Changing a nanobody against a bacterial DUF4248 protein

The starting design is a 118-residue nanobody that sits against a bacterial DUF4248 domain-containing protein with all three binding loops, or CDRs, in contact.

Target: MENSLNQNKVWGWGELALMYFPNISQKSATMQLLKWIRVSDELVGQLEKSGWHPGKKYLTPRQKDYIVGHLGEP

Starting design: QVQLVETGGGLVQAGGSLRLSCATSGFTLSKYAMGWYRQAPGKERELVASIFPSGVTDYADSVKGRFTISRDNAKNTISLEMNSLKPDDTAVYYCNIATGRGSDEDNWGQGTQVTVSS

Modelled complex:
Amino acid sequence: MENSLNQNKVWGWGELALMYFPNISQKSATMQLLKWIRVSDELVGQLEKSGWHPGKKYLTPRQKDYIVGHLGEP
Amino acid sequence: QVQLVETGGGLVQAGGSLRLSCATSGFTLSKYAMGWYRQAPGKERELVASIFPSGVTDYADSVKGRFTISRDNAKNTISLEMNSLKPDDTAVYYCNIATGRGSDEDNWGQGTQVTVSS
Repeated sequence: MENSLNQNKVWGWGELALMYFPNISQKSATMQLLKWIRVSDELVGQLEKSGWHPGKKYLTPRQKDYIVGHLGEP
Repeated sequence: QVQLVETGGGLVQAGGSLRLSCATSGFTLSKYAMGWYRQAPGKERELVASIFPSGVTDYADSVKGRFTISRDNAKNTISLEMNSLKPDDTAVYYCNIATGRGSDEDNWGQGTQVTVSS
């Protein structure tokens, strides 16, 4: 059983986007990250099944892991 | 330390083709989204093609259908096949990690010049 308490950080959606695109505004970074997510039907499906939708402010550890697994390390 | 070495540029007539290659070292290539950027004189560097660890690719509208990015993790190489070249494709081409963390000024290679004559 994965212990989610060993990840002590709640990942903000905008926070993750700025890790991928640190040299632009947060609004632009979130739009770009969403564009990258939408290129992959598999990733979109995984996120939707786990309850994530555009507009959510926070990511569960699983949702963050789906994004990083598909798109790579920020 | 991260190293990126671009090759394969040259002078080609409009409608022609080139294949660029990028030799990478100093990081685990398979873990990162990778991209090809280009910079024409007087313009900002722009991302034109990306490839993700999943194998999914994305392209700028200006090159879609004409350029193909590929990755060979075993050889630590990223390639860009460029077809139907136009004078507007004239630029120095660079590879890098496609995220902003990897595109810091300290990591860029020398690039490779592509010149497309009409």

Numbering runs sequentially along each chain, without an antibody scheme. In CDR1, Lys31 and Tyr32 meet the target's Glu73. In CDR2, Phe52 rests against target Trp36 and Leu71, Pro53 and Ser54 follow the target from His70 to Gly72, and Val56 and Asp58 touch target Val39. CDR3 covers target Tyr20, Trp36 and Pro74, with a backbone hydrogen bond from Gly100 to that tyrosine.

Nothing here was measured: every structure and binding effect is a model's prediction. Each variant changes the parent, the best design so far.

Q: Does p.Tyr32Ile+p.Thr57Leu lose affinity for the target?

A: Yes, affinity is predicted to fall. Tyr32 lies against target Glu73, whereas the shorter isoleucine finds no steady partner, and Gly100 loses its bond to target Tyr20. Position 57 only grazes target Val39 either way, so the missing ring seems the likelier cause.

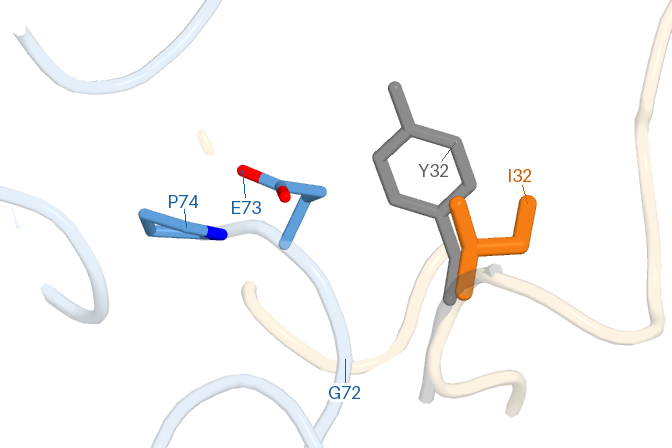
p.Tyr32Ile near target Gly72, Glu73 and Pro74, with the old side chain gray, the new one orange and target residues blue. Here and below, any dashes link polar atoms that lie close in one sampled model; the discussion ignores those that don't recur across predictions.

Q: Is p.Phe52Leu+p.Gly100Ile a stronger binder?

A: No, it is predicted to be far weaker, with no reliable binding arrangement. The pair removes the ring against target Trp36 and Leu71 and adds bulk where the binder's backbone bonds to target Tyr20. Either could be responsible.

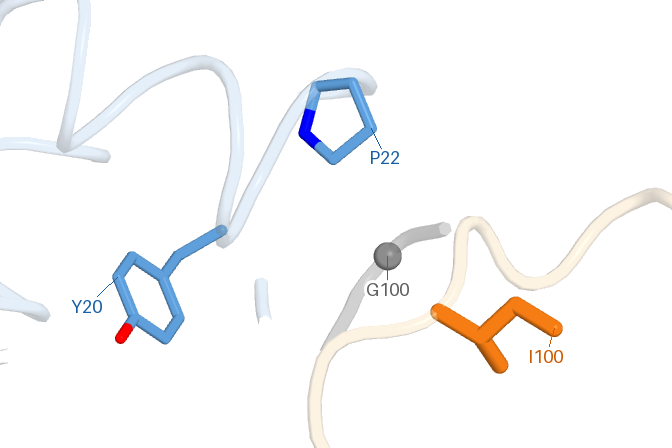
p.Gly100Ile near target Tyr20 and Pro22, with the variant overlaid on the parent's pose.

Q: In terms of binding, is p.Phe52Tyr an improvement or a regression?

A: A predicted regression. Tyrosine meets target Trp36 and Leu71 just as phenylalanine does, so the contacts don't explain it. The added hydroxyl may be costly to bury in such greasy surroundings.

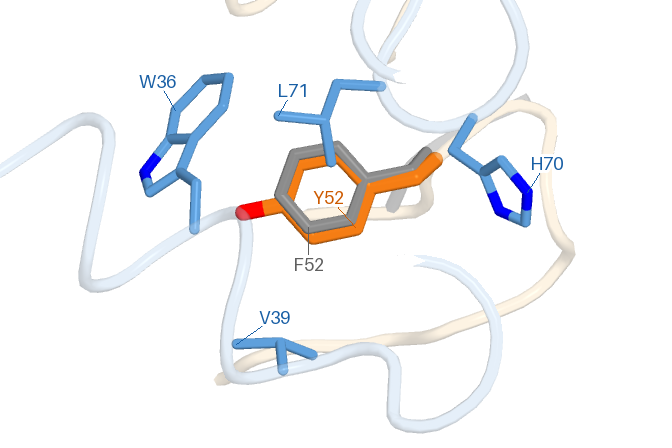
p.Phe52Tyr beside target Trp36, Val39, His70 and Leu71.

Q: Does p.Phe52Met+p.Gly100Ala lose affinity?

A: Yes, the predicted loss is large, and the model cannot place the binder with confidence. Flexible methionine replaces the flat ring beside target Trp36, while alanine restricts the backbone that bonds to target Tyr20. Their effects cannot be separated.

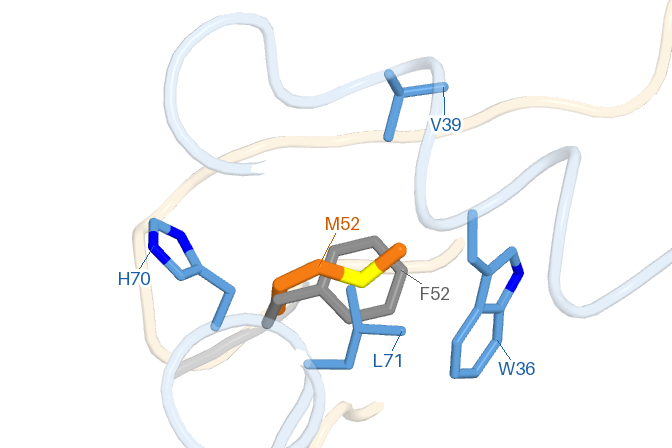
p.Phe52Met with target Trp36, Val39, His70 and Leu71.

Q: Does p.Ala33Asp+p.Arg101Asn bind more strongly?

A: No, it is expected to bind far more weakly, and its placement is uncertain. In the parent, Ala33 brushes target Trp36, Leu71 and Gly72, and Arg101 grazes target Pro74. Burying aspartate's charge in that nonpolar patch is a plausible culprit, though it is not tested alone.

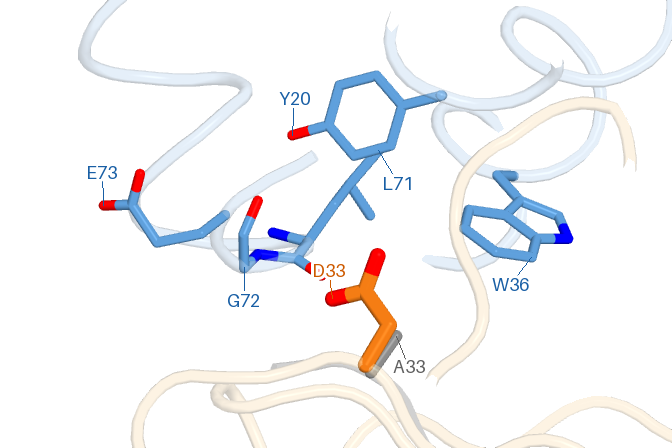
p.Ala33Asp near target Trp36, Leu71 and Gly72, with the variant overlaid on the parent's pose.

Q: Is p.Pro53Thr an improvement or a regression over the parent?

A: A predicted improvement, and it becomes the parent. Threonine keeps proline's contact with target Leu71 and Gly72 but brings a hydroxyl and a backbone NH. Its side chain hydrogen-bonds to the target backbone at Gly69, His70 and Gly72, and its main chain to His70 and Leu71. This likely satisfies polar groups exposed where the target's helix ends. Lys31 also gains a salt bridge to target Glu2.

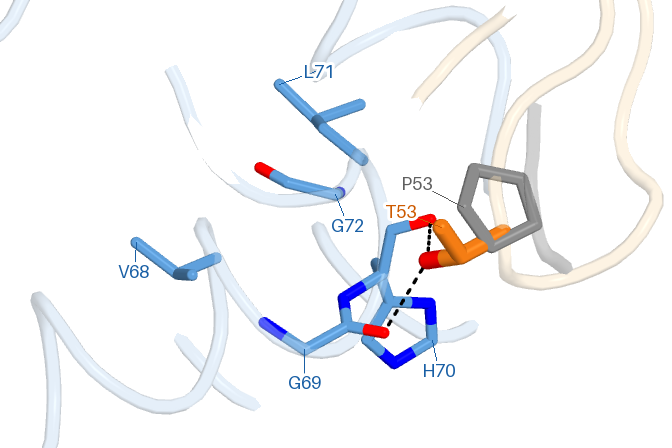
p.Pro53Thr alongside target residues Val68 to Gly72.

Q: Does p.Thr57Phe+p.Ala98Phe cost affinity?

A: Yes, a great deal is predicted to go. Phe57 stays peripheral, while Phe98 presses against target Phe21 and Trp36, the latter only brushed by the parent's alanine. However, Thr99 loses target Tyr20 and Trp36, and Lys31 loses its salt bridge. The ring at 98 may crowd out its neighbor.

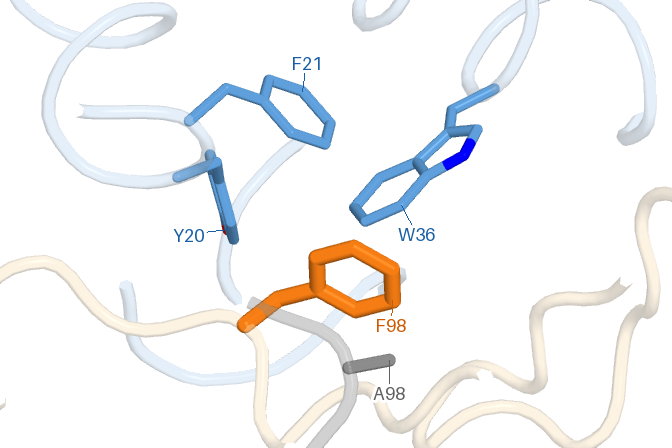
p.Ala98Phe among target Tyr20, Phe21 and Trp36.

Q: Is p.Phe52Ile+p.Thr57Ala a stronger binder?

A: No, it is modelled as much weaker. Isoleucine still reaches target Trp36 and Leu71, and position 57 remains marginal. But Thr53 loses its bond to target Gly72, Ser54 fits less closely against target His70, and the Lys31 salt bridge goes. A branched side chain at 52 may unsettle the loop.

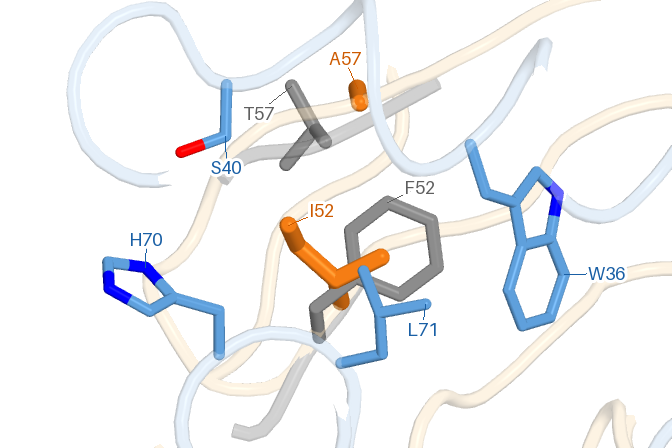
p.Phe52Ile+p.Thr57Ala with target Trp36, Ser40, His70 and Leu71.

Q: For binding, is p.Phe27Met+p.Phe52Tyr a step forward or back?

A: A large step back, by prediction. Neither residue at 27 has steady target contact. Tyr52 adds target Val39 to its partners Trp36 and Leu71, while Lys31 loses its salt bridge. Tyrosine already fared worse alone, and removing Phe27 may also loosen CDR1 from within.

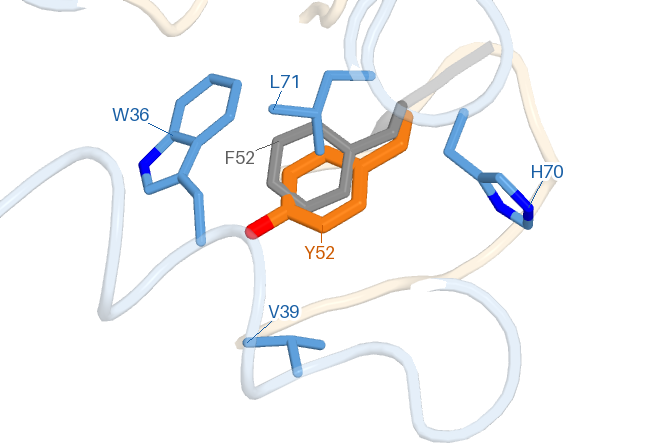
p.Phe52Tyr and target Trp36, Val39, His70 and Leu71.

Q: Does p.Phe27Lys+p.Tyr32Arg lose affinity?

A: Yes, computed affinity drops. Lys27 makes no lasting target contact, and Arg32 lies against target Glu73 as tyrosine does, without forming a salt bridge despite their opposite charges. Lys31's bridge to target Glu2 and Gly100's bond to target Tyr20 both disappear.

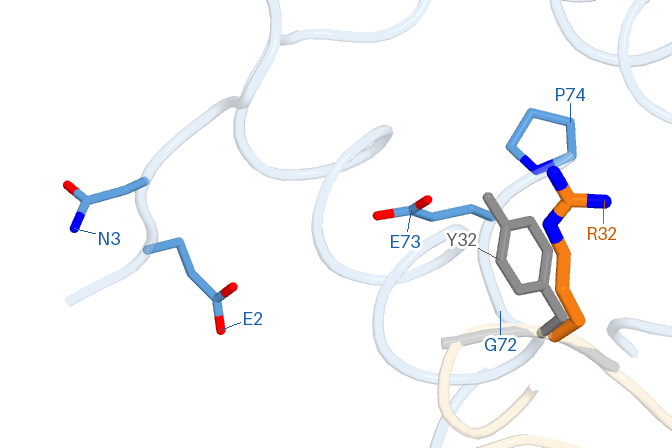
p.Tyr32Arg near target Glu2, Glu73 and Pro74.

Q: Does p.Thr28Asn+p.Tyr32Ser bind more tightly?

A: No, predicted binding is weaker. Asn28 gives up threonine's faint touch on target Glu2, and little Ser32 leaves target Glu73, only skimming Leu71. Lys31 settles against that Glu73 but loses its salt bridge. The tyrosine's broad surface seems hard to replace.

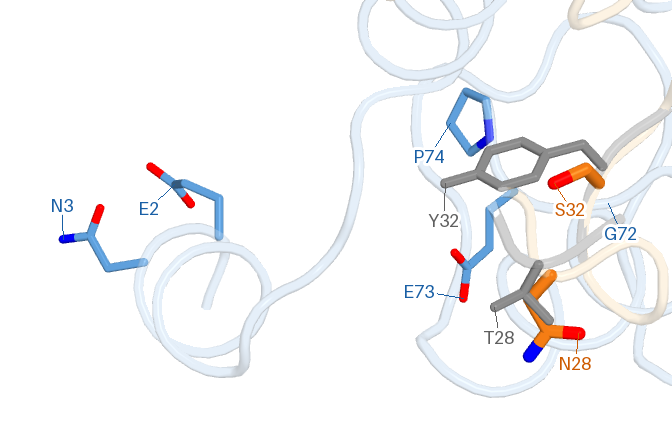
p.Thr28Asn+p.Tyr32Ser near target Glu2, Asn3 and Glu73.

Q: Is p.Ser54His+p.Thr99Trp an improvement or a regression?

A: A large predicted regression, leaving no trustworthy pose. In the parent, Ser54 hydrogen-bonds to the backbone of target His70, and Thr99 nestles among target Tyr20, Trp36 and Pro74 while bonding to Glu73's backbone. Either site may be too tight for a ring.

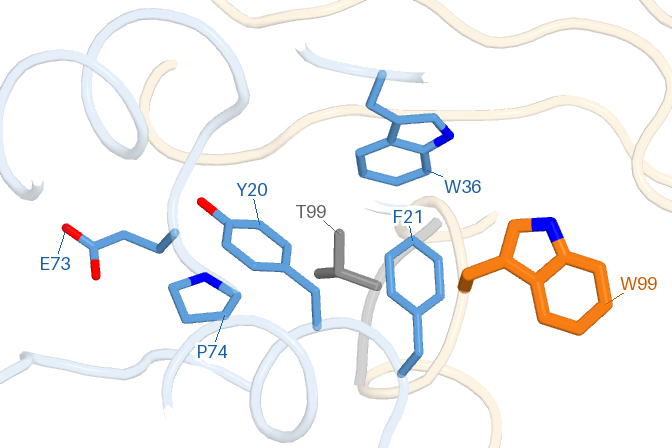
p.Thr99Trp with target Tyr20, Trp36, Glu73 and Pro74.

Q: Does p.Ala33Pro+p.Asp104Ala lose affinity?

A: No, it is predicted to gain affinity, and both changes carry forward. Pro33 fits against target Trp36, Leu71 and Gly72, where alanine only brushes the last two. Ala104 drops aspartate's slight touch on target Asn23, and Thr53's side chain trades bonds to target Gly69 and His70 for Leu71. Proline's nonpolar ring filling a gap is the likelier explanation, though neither change is isolated.

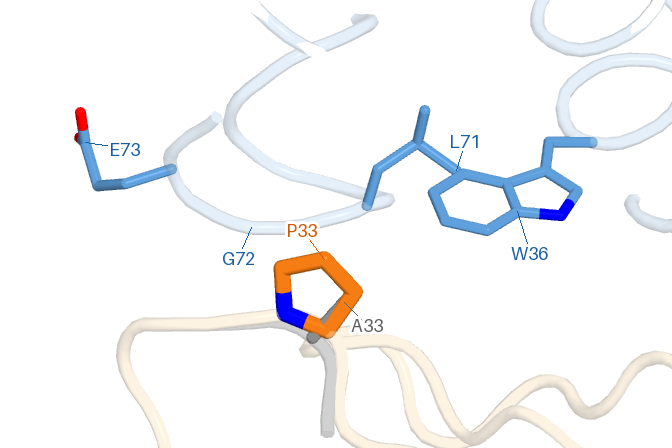
p.Ala33Pro beside target Trp36, Leu71, Gly72 and Glu73.

Q: Is p.Thr53Ser+p.Ser54Glu a stronger binder?

A: No, it is expected to be weaker. Ser53 keeps a main-chain bond to target Leu71 but loses threonine's other hydrogen bonds. Glu54 bonds to target Ser40 and His70, yet gives up serine's side-chain bond to the His70 backbone and brings negative charge near target Glu42. Lost bonds and repulsion may both contribute.

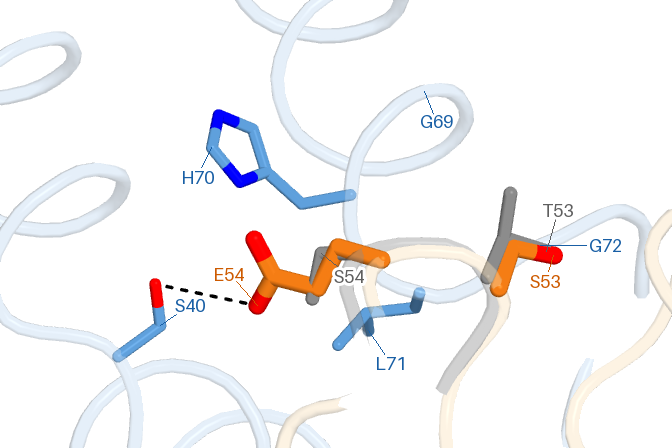
p.Thr53Ser+p.Ser54Glu with target Ser40, His70 and Leu71.

Q: Is p.Thr53Pro an improvement or a regression for binding?

A: A large predicted regression. The restored proline touches target Leu71 and Gly72, but threonine's hydrogen bonds to target His70 and Leu71 vanish. Proline cannot donate a hydrogen bond, and this lone reversal supports the idea that position 53 needs to.

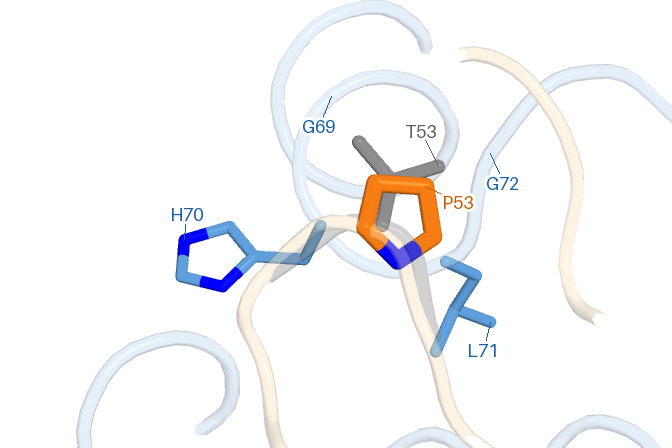
p.Thr53Pro alongside target residues Gly69 to Gly72.

Q: Does p.Ser50Pro+p.Thr99Ser give up affinity?

A: No, predicted affinity rises, and this becomes the parent. Pro50 sits against target Trp36, which serine only grazes. Ser99 lets go of that tryptophan, keeps target Tyr20 and Pro74, and bonds to the target's Glu73 backbone. Thr53's side chain returns to target Gly69 and His70. Better nonpolar cover at 50, a trimmer fit at 99, or both could account for the gain.

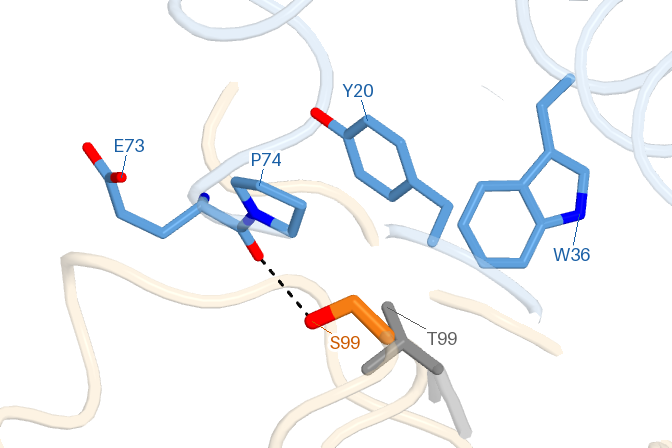
p.Thr99Ser among target Tyr20, Trp36, Glu73 and Pro74.

Q: Is p.Phe52Leu a stronger binder?

A: No, it is predicted to be weaker. Leucine keeps target Trp36 and Leu71 as partners, but neighboring Thr53 trades its bonds to target Gly69 and His70 for Leu71. That trade also occurs in an improved variant, so the smaller, nonaromatic surface at 52 is the more likely reason.

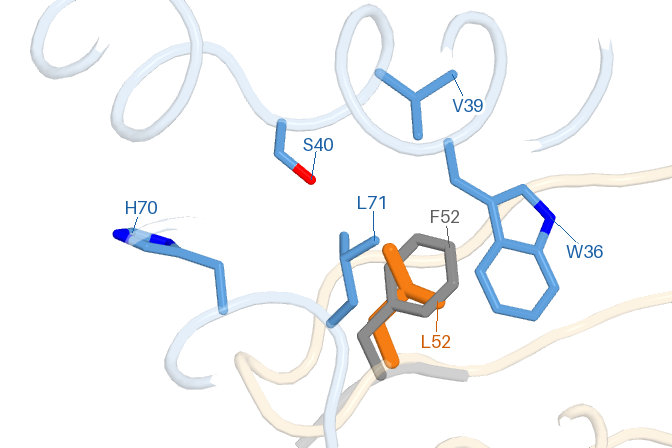
p.Phe52Leu beside target Trp36, Val39, His70 and Leu71.

The best design overall carries p.Ala33Pro+p.Ser50Pro+p.Pro53Thr+p.Thr99Ser+p.Asp104Ala. It is predicted to bind far better than the start, with a confidently modelled interface.

Final design: QVQLVETGGGLVQAGGSLRLSCATSGFTLSKYPMGWYRQAPGKERELVAPIFTSGVTDYADSVKGRFTISRDNAKNTISLEMNSLKPDDTAVYYCNIASGRGSAEDNWGQGTQVTVSS

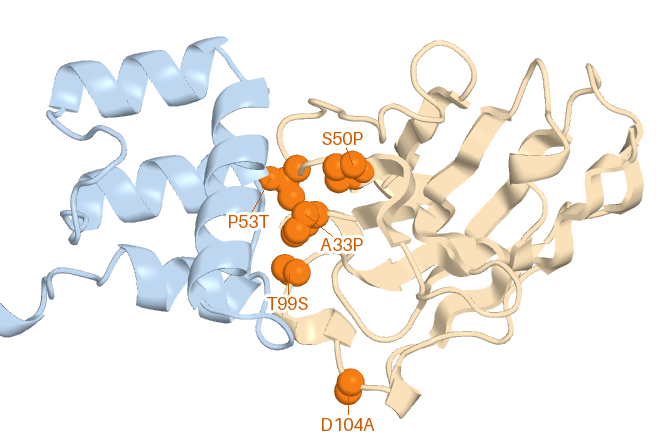
The final complex, with the target pale blue, the binder pale orange and side chains that differ from the start as orange spheres.

The predictions favor snug nonpolar cover for target Trp36 and Leu71. In the binder, that means phenylalanine at 52, prolines at 33 and 50, and a small Ala98. They also favor hydrogen bonds to the target's exposed backbone: Thr53 and Ser54 along Gly69 to Gly72, Lys31 and Ser99 at Glu73, and Gly100 at Met19 and Tyr20. Tyr32 stays against target Glu73. Support is firmest for Phe52 and Thr53, the positions changed on their own.

What the predictions disfavor is proline at binder position 53 and every replacement tried at 52. Paired changes also suggest avoiding charge at 33, glutamate at 54, bulk at 54 or 98 to 100, and removal of the rings at 27 and 32. This target appears to prefer a close fit with well-placed hydrogen bonds over larger side chains.